The starting design was an antibody Fv modelled against the type VI secretion lipoprotein VasD of Rubellimicrobium mesophilum. All structures came from models, and all binding effects were predicted from those interfaces rather than measured.

Target: MNPGSDGADRPLTLTVLQLRATGAFEGADFFALQAPETALGGDLVSATQVTLAPGASASTTIPLDPATTALGILGGFRDPAGKAFRVVTPVTPGESANLAVAVTASGVAVSAA

Starting design: VH: EVQLVQSGAEVKKPGASVKVSCKASGYTGGLLSSYWVRQAPGQGLEWIGEISLFNGNTNFNEKFKSRATLTVDTSTSTAYLELSSLRSEDTAVYYCARGVQMAYWGQGTLVTVSS VL: DIQMTQSPSSLSASVGDRVTITCKASQNIDLSLAWFQQKPGKAPKGLIRSADILQSGVPSRFSGSGSGTDFTLTISSLQPEDFATYYCQQRSGYSLTFGQGTKVEIK

Residues are numbered sequentially along each chain, with binder residues marked VH or VL. VH lay over the target's Gln34–Glu37 stretch, where VH Ser33 and Tyr35 hydrogen-bonded to Glu37, and VH Val100 rested on target Leu44. VL bonded to the target backbone at Arg20, Gly42 and Val45, while VL Asp52 and Arg49 formed salt bridges with target Arg20 and Asp65, respectively. This design was the first template, the best design so far from which each mutant was made.

## Mutant 1: VH Y35L, VL S32A

Combining VH Y35L in CDR-H1 with VL S32A in CDR-L1 gave a large predicted loss. The original residues had hydrogen-bonded to target Glu37 and the Gly42 backbone, respectively, and neither replacement had a hydroxyl to do so. The mutant could not be placed reliably, and the two effects could not be separated.

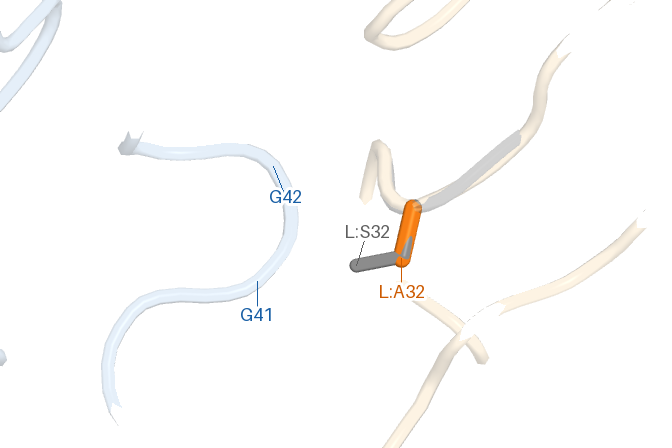
VL S32A near target Gly41 and Gly42, with the old side chain gray, the new one orange and target residues blue. The close-ups each come from a single predicted structure, whose polar contacts are dashed; the text follows the consensus of the predictions, so the two can differ.

## Mutant 2: VL D30R

Predicted binding was improved by VL D30R in CDR-L1. The aspartate had made no stable contact, whereas arginine formed a salt bridge with target Asp43. The long, positive side chain apparently suited this acidic site, although the bond from VH Ser33 to target Glu37 disappeared. This mutant became the template.

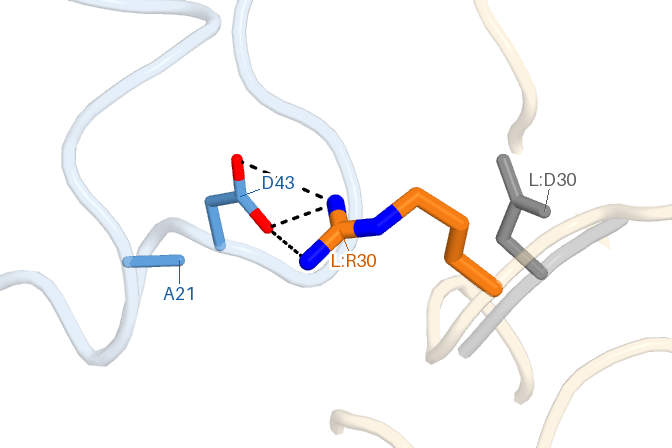
VL D30R with target Ala21 and Asp43.

## Mutant 3: VH G99A

VH G99A in CDR-H3 ranked lower than the template. Both glycine and alanine only grazed target Glu37. VH Ser33 and the VH Val100 backbone gained hydrogen bonds to Glu37, while VH Phe54 lost its packing on target Pro36. These shifts did not clearly explain the result.

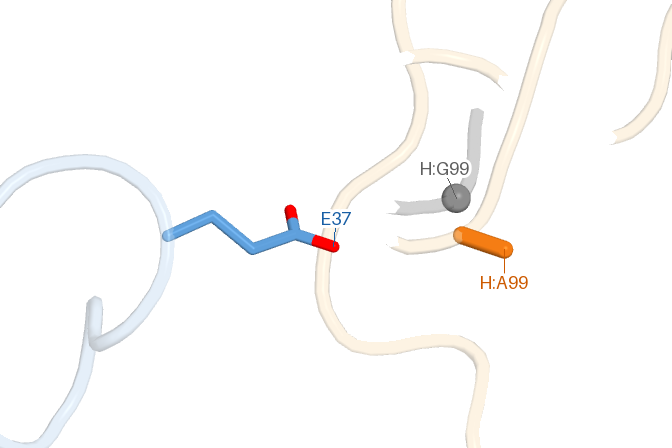
VH G99A beside target Glu37.

## Mutant 4: VL I53S

The CDR-L2 change VL I53S was computed to be strongly unfavorable. Isoleucine had packed against target Arg20, Val45 and Ala67, and with serine no dependable binding arrangement emerged. A small polar residue probably could not cover this largely nonpolar patch.

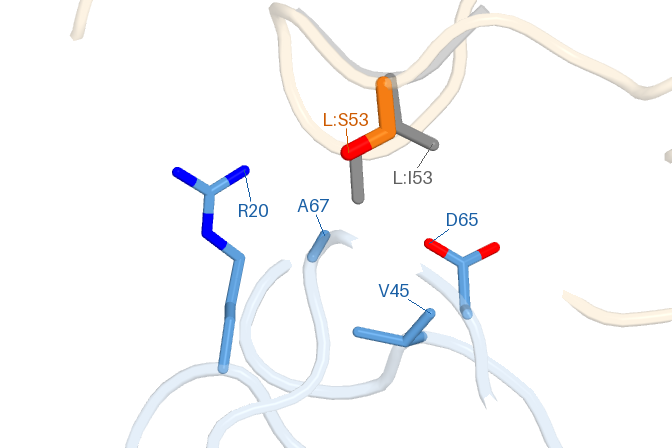
VL I53S with target Arg20, Val45, Asp65 and Ala67.

## Mutant 5: VL R30Y

VL R30Y in CDR-L1 greatly reduced predicted binding. Neutral tyrosine could not reproduce the salt bridge to target Asp43, and the complex was not modelled with confidence. Side-chain size alone seemed no substitute for positive charge.

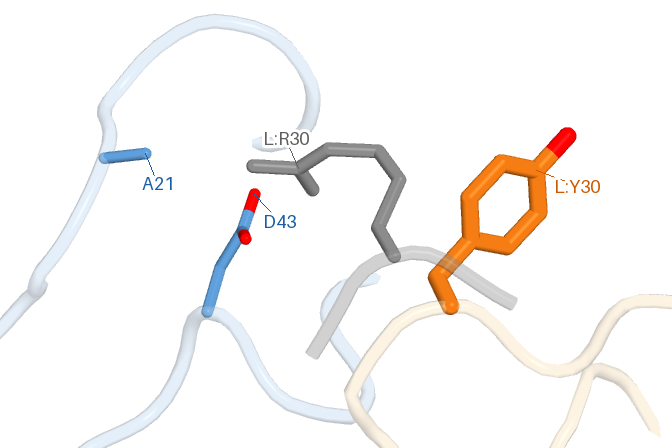
VL R30Y with target Ala21 and Asp43.

## Mutant 6: VL S32W

With VL S32W in CDR-L1, the design was inferior by the score. Serine had bonded to the backbone of target Gly42. Tryptophan instead packed against target Ala24 and Leu40–Asp43 and hydrogen-bonded to Asp43, while VH Ser52 gained contact with target Ala35. However, VL Arg30 lost its salt bridge to Asp43, suggesting that the bulky ring displaced more valuable interactions than it added.

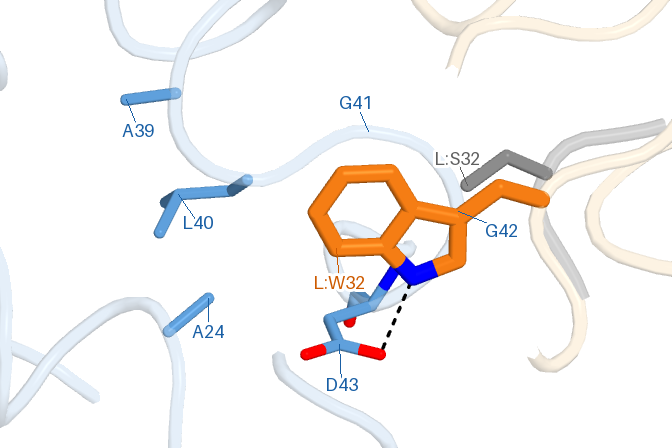
VL S32W with target Ala24 and Ala39–Asp43.

## Mutant 7: VH G30T

A predicted loss followed VH G30T in CDR-H1. Glycine had lightly touched target Glu37, Ala47 and Gln49; threonine brushed only Gln49, and VH Phe54 came away from target Pro36. The branched side chain may have disturbed a loop shape that glycine allowed.

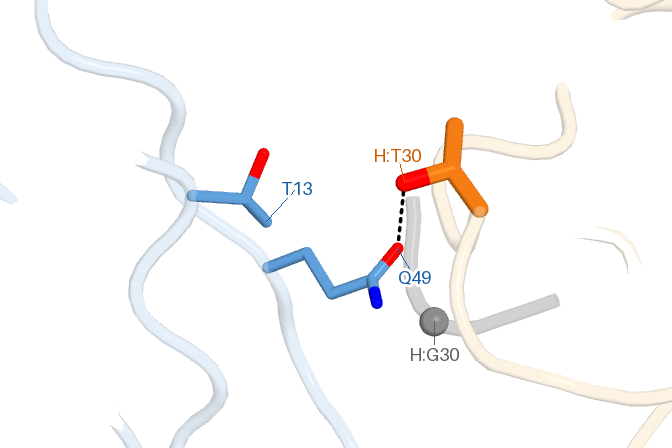
VH G30T near target Thr13 and Gln49, with the old binder superimposed on the new pose.

## Mutant 8: VL R30E

VL R30E in CDR-L1 ranked far lower. The salt bridge to target Asp43 vanished, and glutamate found no lasting partner. Like charges probably repelled, consistent with arginine also outranking the original aspartate.

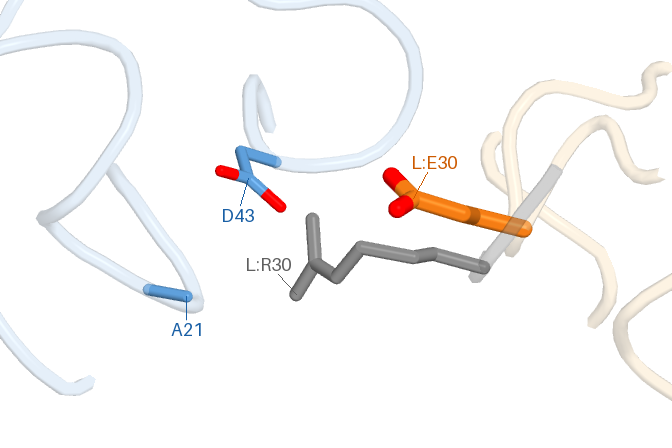
VL R30E with target Ala21 and Asp43.

## Mutant 9: VH S52F, VH F54M

The CDR-H2 pair VH S52F and F54M produced a predicted gain. VH position 52 exchanged a hydrogen bond to the target Gln34 backbone for packing on Ala35. VH Met54 kept the phenylalanine's contacts with target Gln34 and Pro36, but not Gln49. Elsewhere, VH Ser33 bonded to target Glu37 again, VH Asn55 and VL Arg91 packed on target Gln34 and Glu37, respectively, and VH Glu50 lost a bond to target Thr38.

An aromatic ring beside a flexible methionine may have fitted this surface better, though neither change was tested alone. Both entered the template.

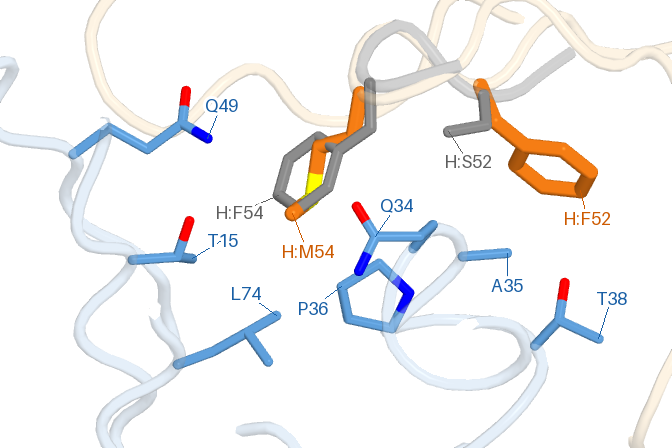
VH S52F and F54M around target Gln34, Ala35, Pro36 and Thr38.

## Mutant 10: VH Y35F, VL R49N

Predicted binding was reduced by VH Y35F in CDR-H1 together with the framework change VL R49N. Lacking the hydroxyl, phenylalanine lost the hydrogen bond to target Glu37 and hardly reached it. The shorter, neutral asparagine gave up arginine's salt bridge to target Asp65 and its backbone bond and packing at Val45. VL Ser32 and Arg91 also lost packing on target Gly41 and Glu37, respectively. Either change could have been responsible.

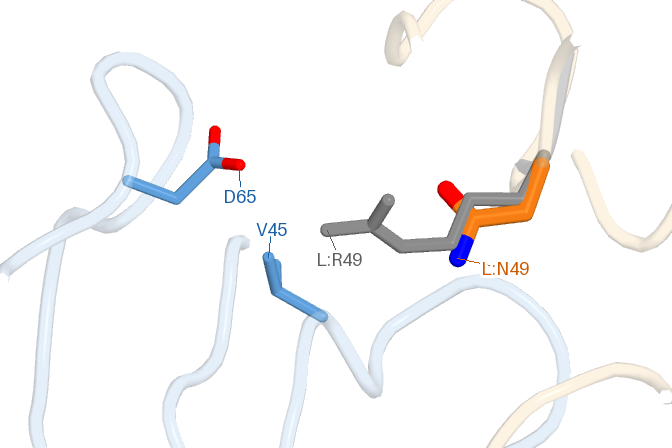
VL R49N with target Val45 and Asp65.

## Mutant 11: VL S95R

VL S95R in CDR-L3 left predicted binding essentially unchanged. Neither residue engaged the target consistently, so the added charge apparently had no partner. The change was not kept.

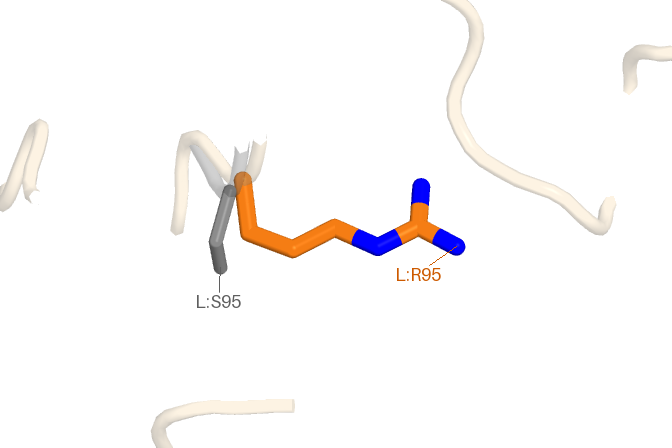
VL S95R, with no target residue close enough to be drawn.

## Mutant 12: VL Y94R

The CDR-L3 change VL Y94R ranked about level with the template. Tyrosine's packing on target Thr38 dwindled to a glancing contact, while VH Gly29 gained a backbone-to-backbone bond with target Gln49. These effects may have offset each other, and tyrosine was retained.

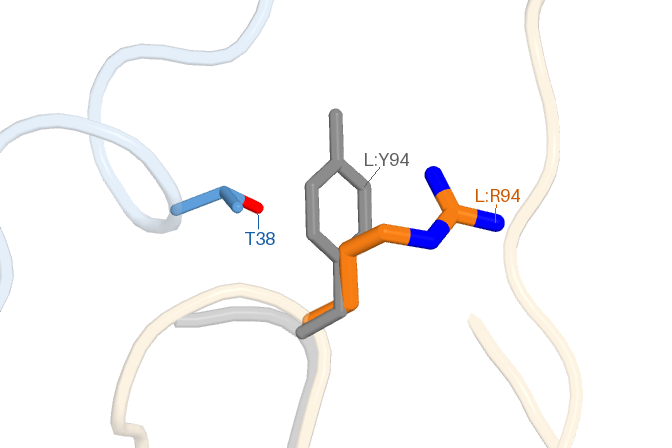
VL Y94R beside target Thr38.

## Mutant 13: VH N55D, VL R91G

VH N55D in CDR-H2 with VL R91G in CDR-L3 was computed to be unfavorable. Aspartate packed on target Gln34 as asparagine had, but glycine lost arginine's contact with target Glu37 and only skimmed Gly41. Both changes made the binder more negative near an acidic surface, so either might have contributed.

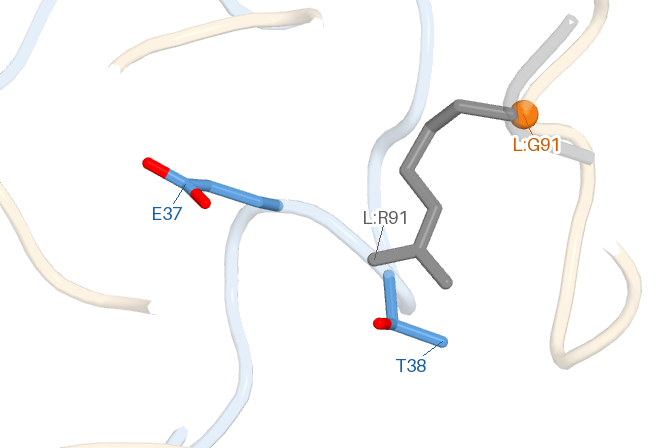
VL R91G with target Glu37 and Thr38.

## Mutant 14: VH S34V

VH S34V in CDR-H1 was superior by the score and became the template. Neither serine nor valine made persistent contact with the target, so the contacts offered no explanation. Valine may have steadied the loop through packing within VH.

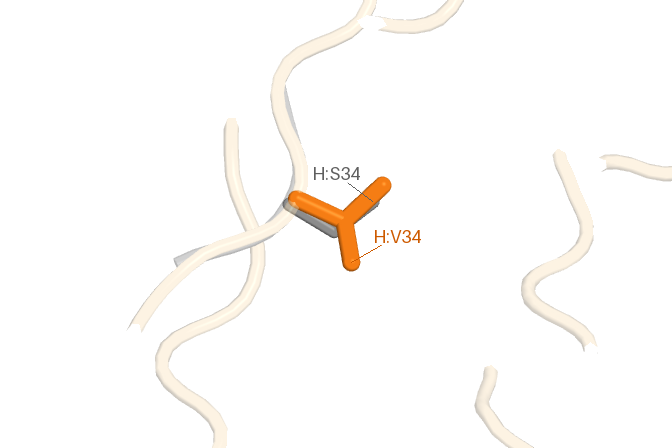
VH S34V, with no target residue close enough to be drawn.

## Mutant 15: VH G30L, VL S32F

Pairing VH G30L in CDR-H1 with VL S32F in CDR-L1 caused a large predicted loss. Glycine had lain lightly against target Ala47–Gln49, and serine had bonded to the target Gly42 backbone. No reliable placement was found for the mutant. Crowding at either site was plausible, since larger residues had already ranked lower at each separately.

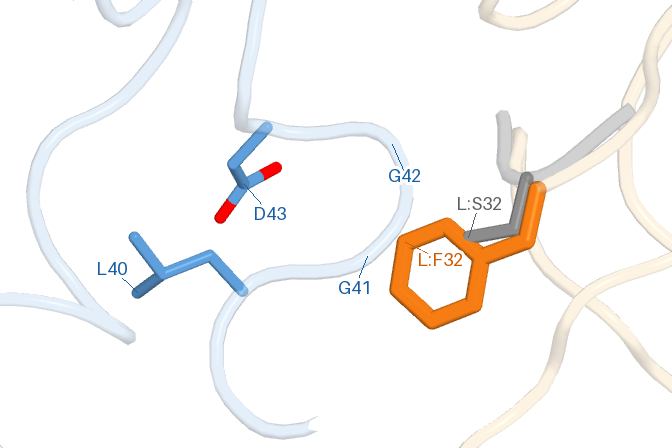
VL S32F with target Leu40–Asp43.

## Mutant 16: VH G56R, VL L31F

VH G56R in CDR-H2 and VL L31F in CDR-L1 together ranked higher. VH position 56 had no stable target contact before or after. Phenylalanine packed on target Arg20 as leucine had, possibly adding a cation–π attraction, and VH Leu32 gained packing and a backbone bond with target Glu37. The gain could not be assigned to either change, and both were carried forward.

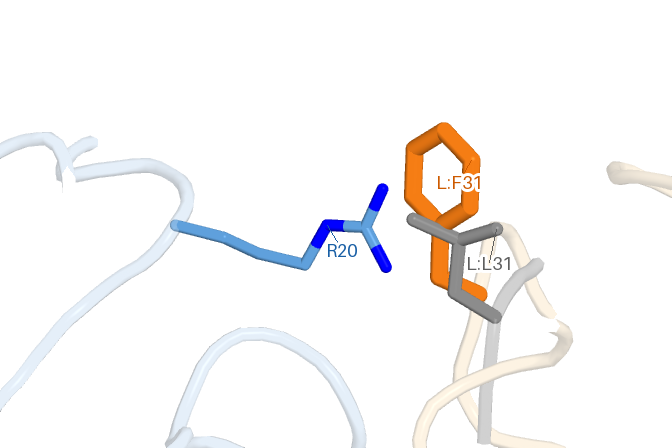
VL L31F against target Arg20.

## Mutant 17: VH F52N

Predicted binding was reduced by VH F52N in CDR-H2. Phenylalanine had packed on target Ala35 and Thr38. Asparagine kept the Ala35 contact and bonded to the target Gln34 backbone, as the original serine had, but no longer reached Thr38. Nonpolar coverage appeared to be worth more here than that hydrogen bond.

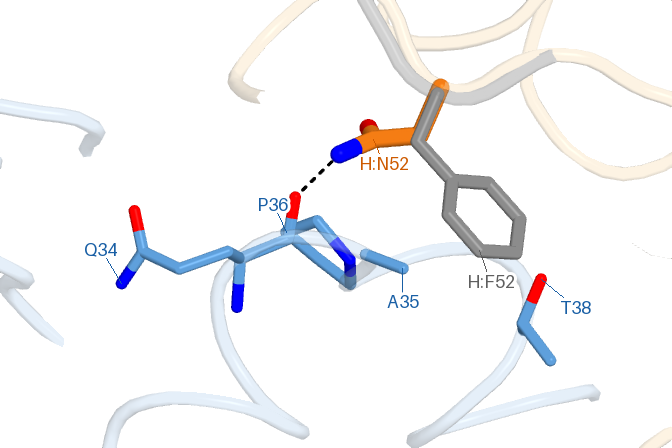
VH F52N with target Gln34, Ala35, Pro36 and Thr38.

## Final design and target preferences

Mutant 16 was the best design overall, ranking far above the start with a confidently predicted interface. It carried VH S34V, S52F, F54M and G56R, and VL D30R and L31F.

Final design: VH: EVQLVQSGAEVKKPGASVKVSCKASGYTGGLLSVYWVRQAPGQGLEWIGEIFLMNRNTNFNEKFKSRATLTVDTSTSTAYLELSSLRSEDTAVYYCARGVQMAYWGQGTLVTVSS VL: DIQMTQSPSSLSASVGDRVTITCKASQNIRFSLAWFQQKPGKAPKGLIRSADILQSGVPSRFSGSGSGTDFTLTISSLQPEDFATYYCQQRSGYSLTFGQGTKVEIK

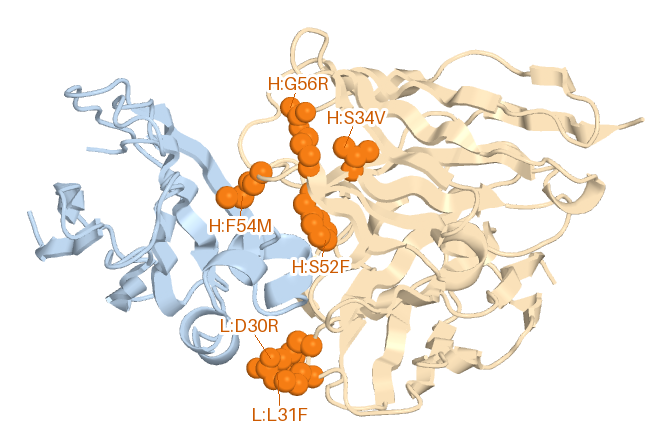
The final complex, with the target pale blue, the binder pale orange and side chains differing from the start as orange spheres.

The predictions favored a positive side chain at VL 30 facing target Asp43, a hydrophobic one at VL 53 over target Val45 and Ala67, and an aromatic ring at VH 52 over target Ala35 and Thr38. They also favored small residues at VH 30 and 99, serine at VL 32 against the target Gly42 backbone, and valine at VH 34.

Changes made only in pairs gave weaker support for a hydroxyl at VH 35 bonding to target Glu37, arginine at VL 49 pairing with target Asp65, and arginine at VL 91. The same caution applied to VH Met54, VH Arg56 and VL Phe31. VL Ser50 and Asp52 engaged target Arg20 in both the starting and final designs but were never varied, while VL 94 and 95 accepted arginine without predicted benefit.

The predictions argued against acidic or neutral replacements for VL Arg30, small polar residues at VL 53 or VH 52, and added bulk at VL 32 or VH 30, even where it created new contacts.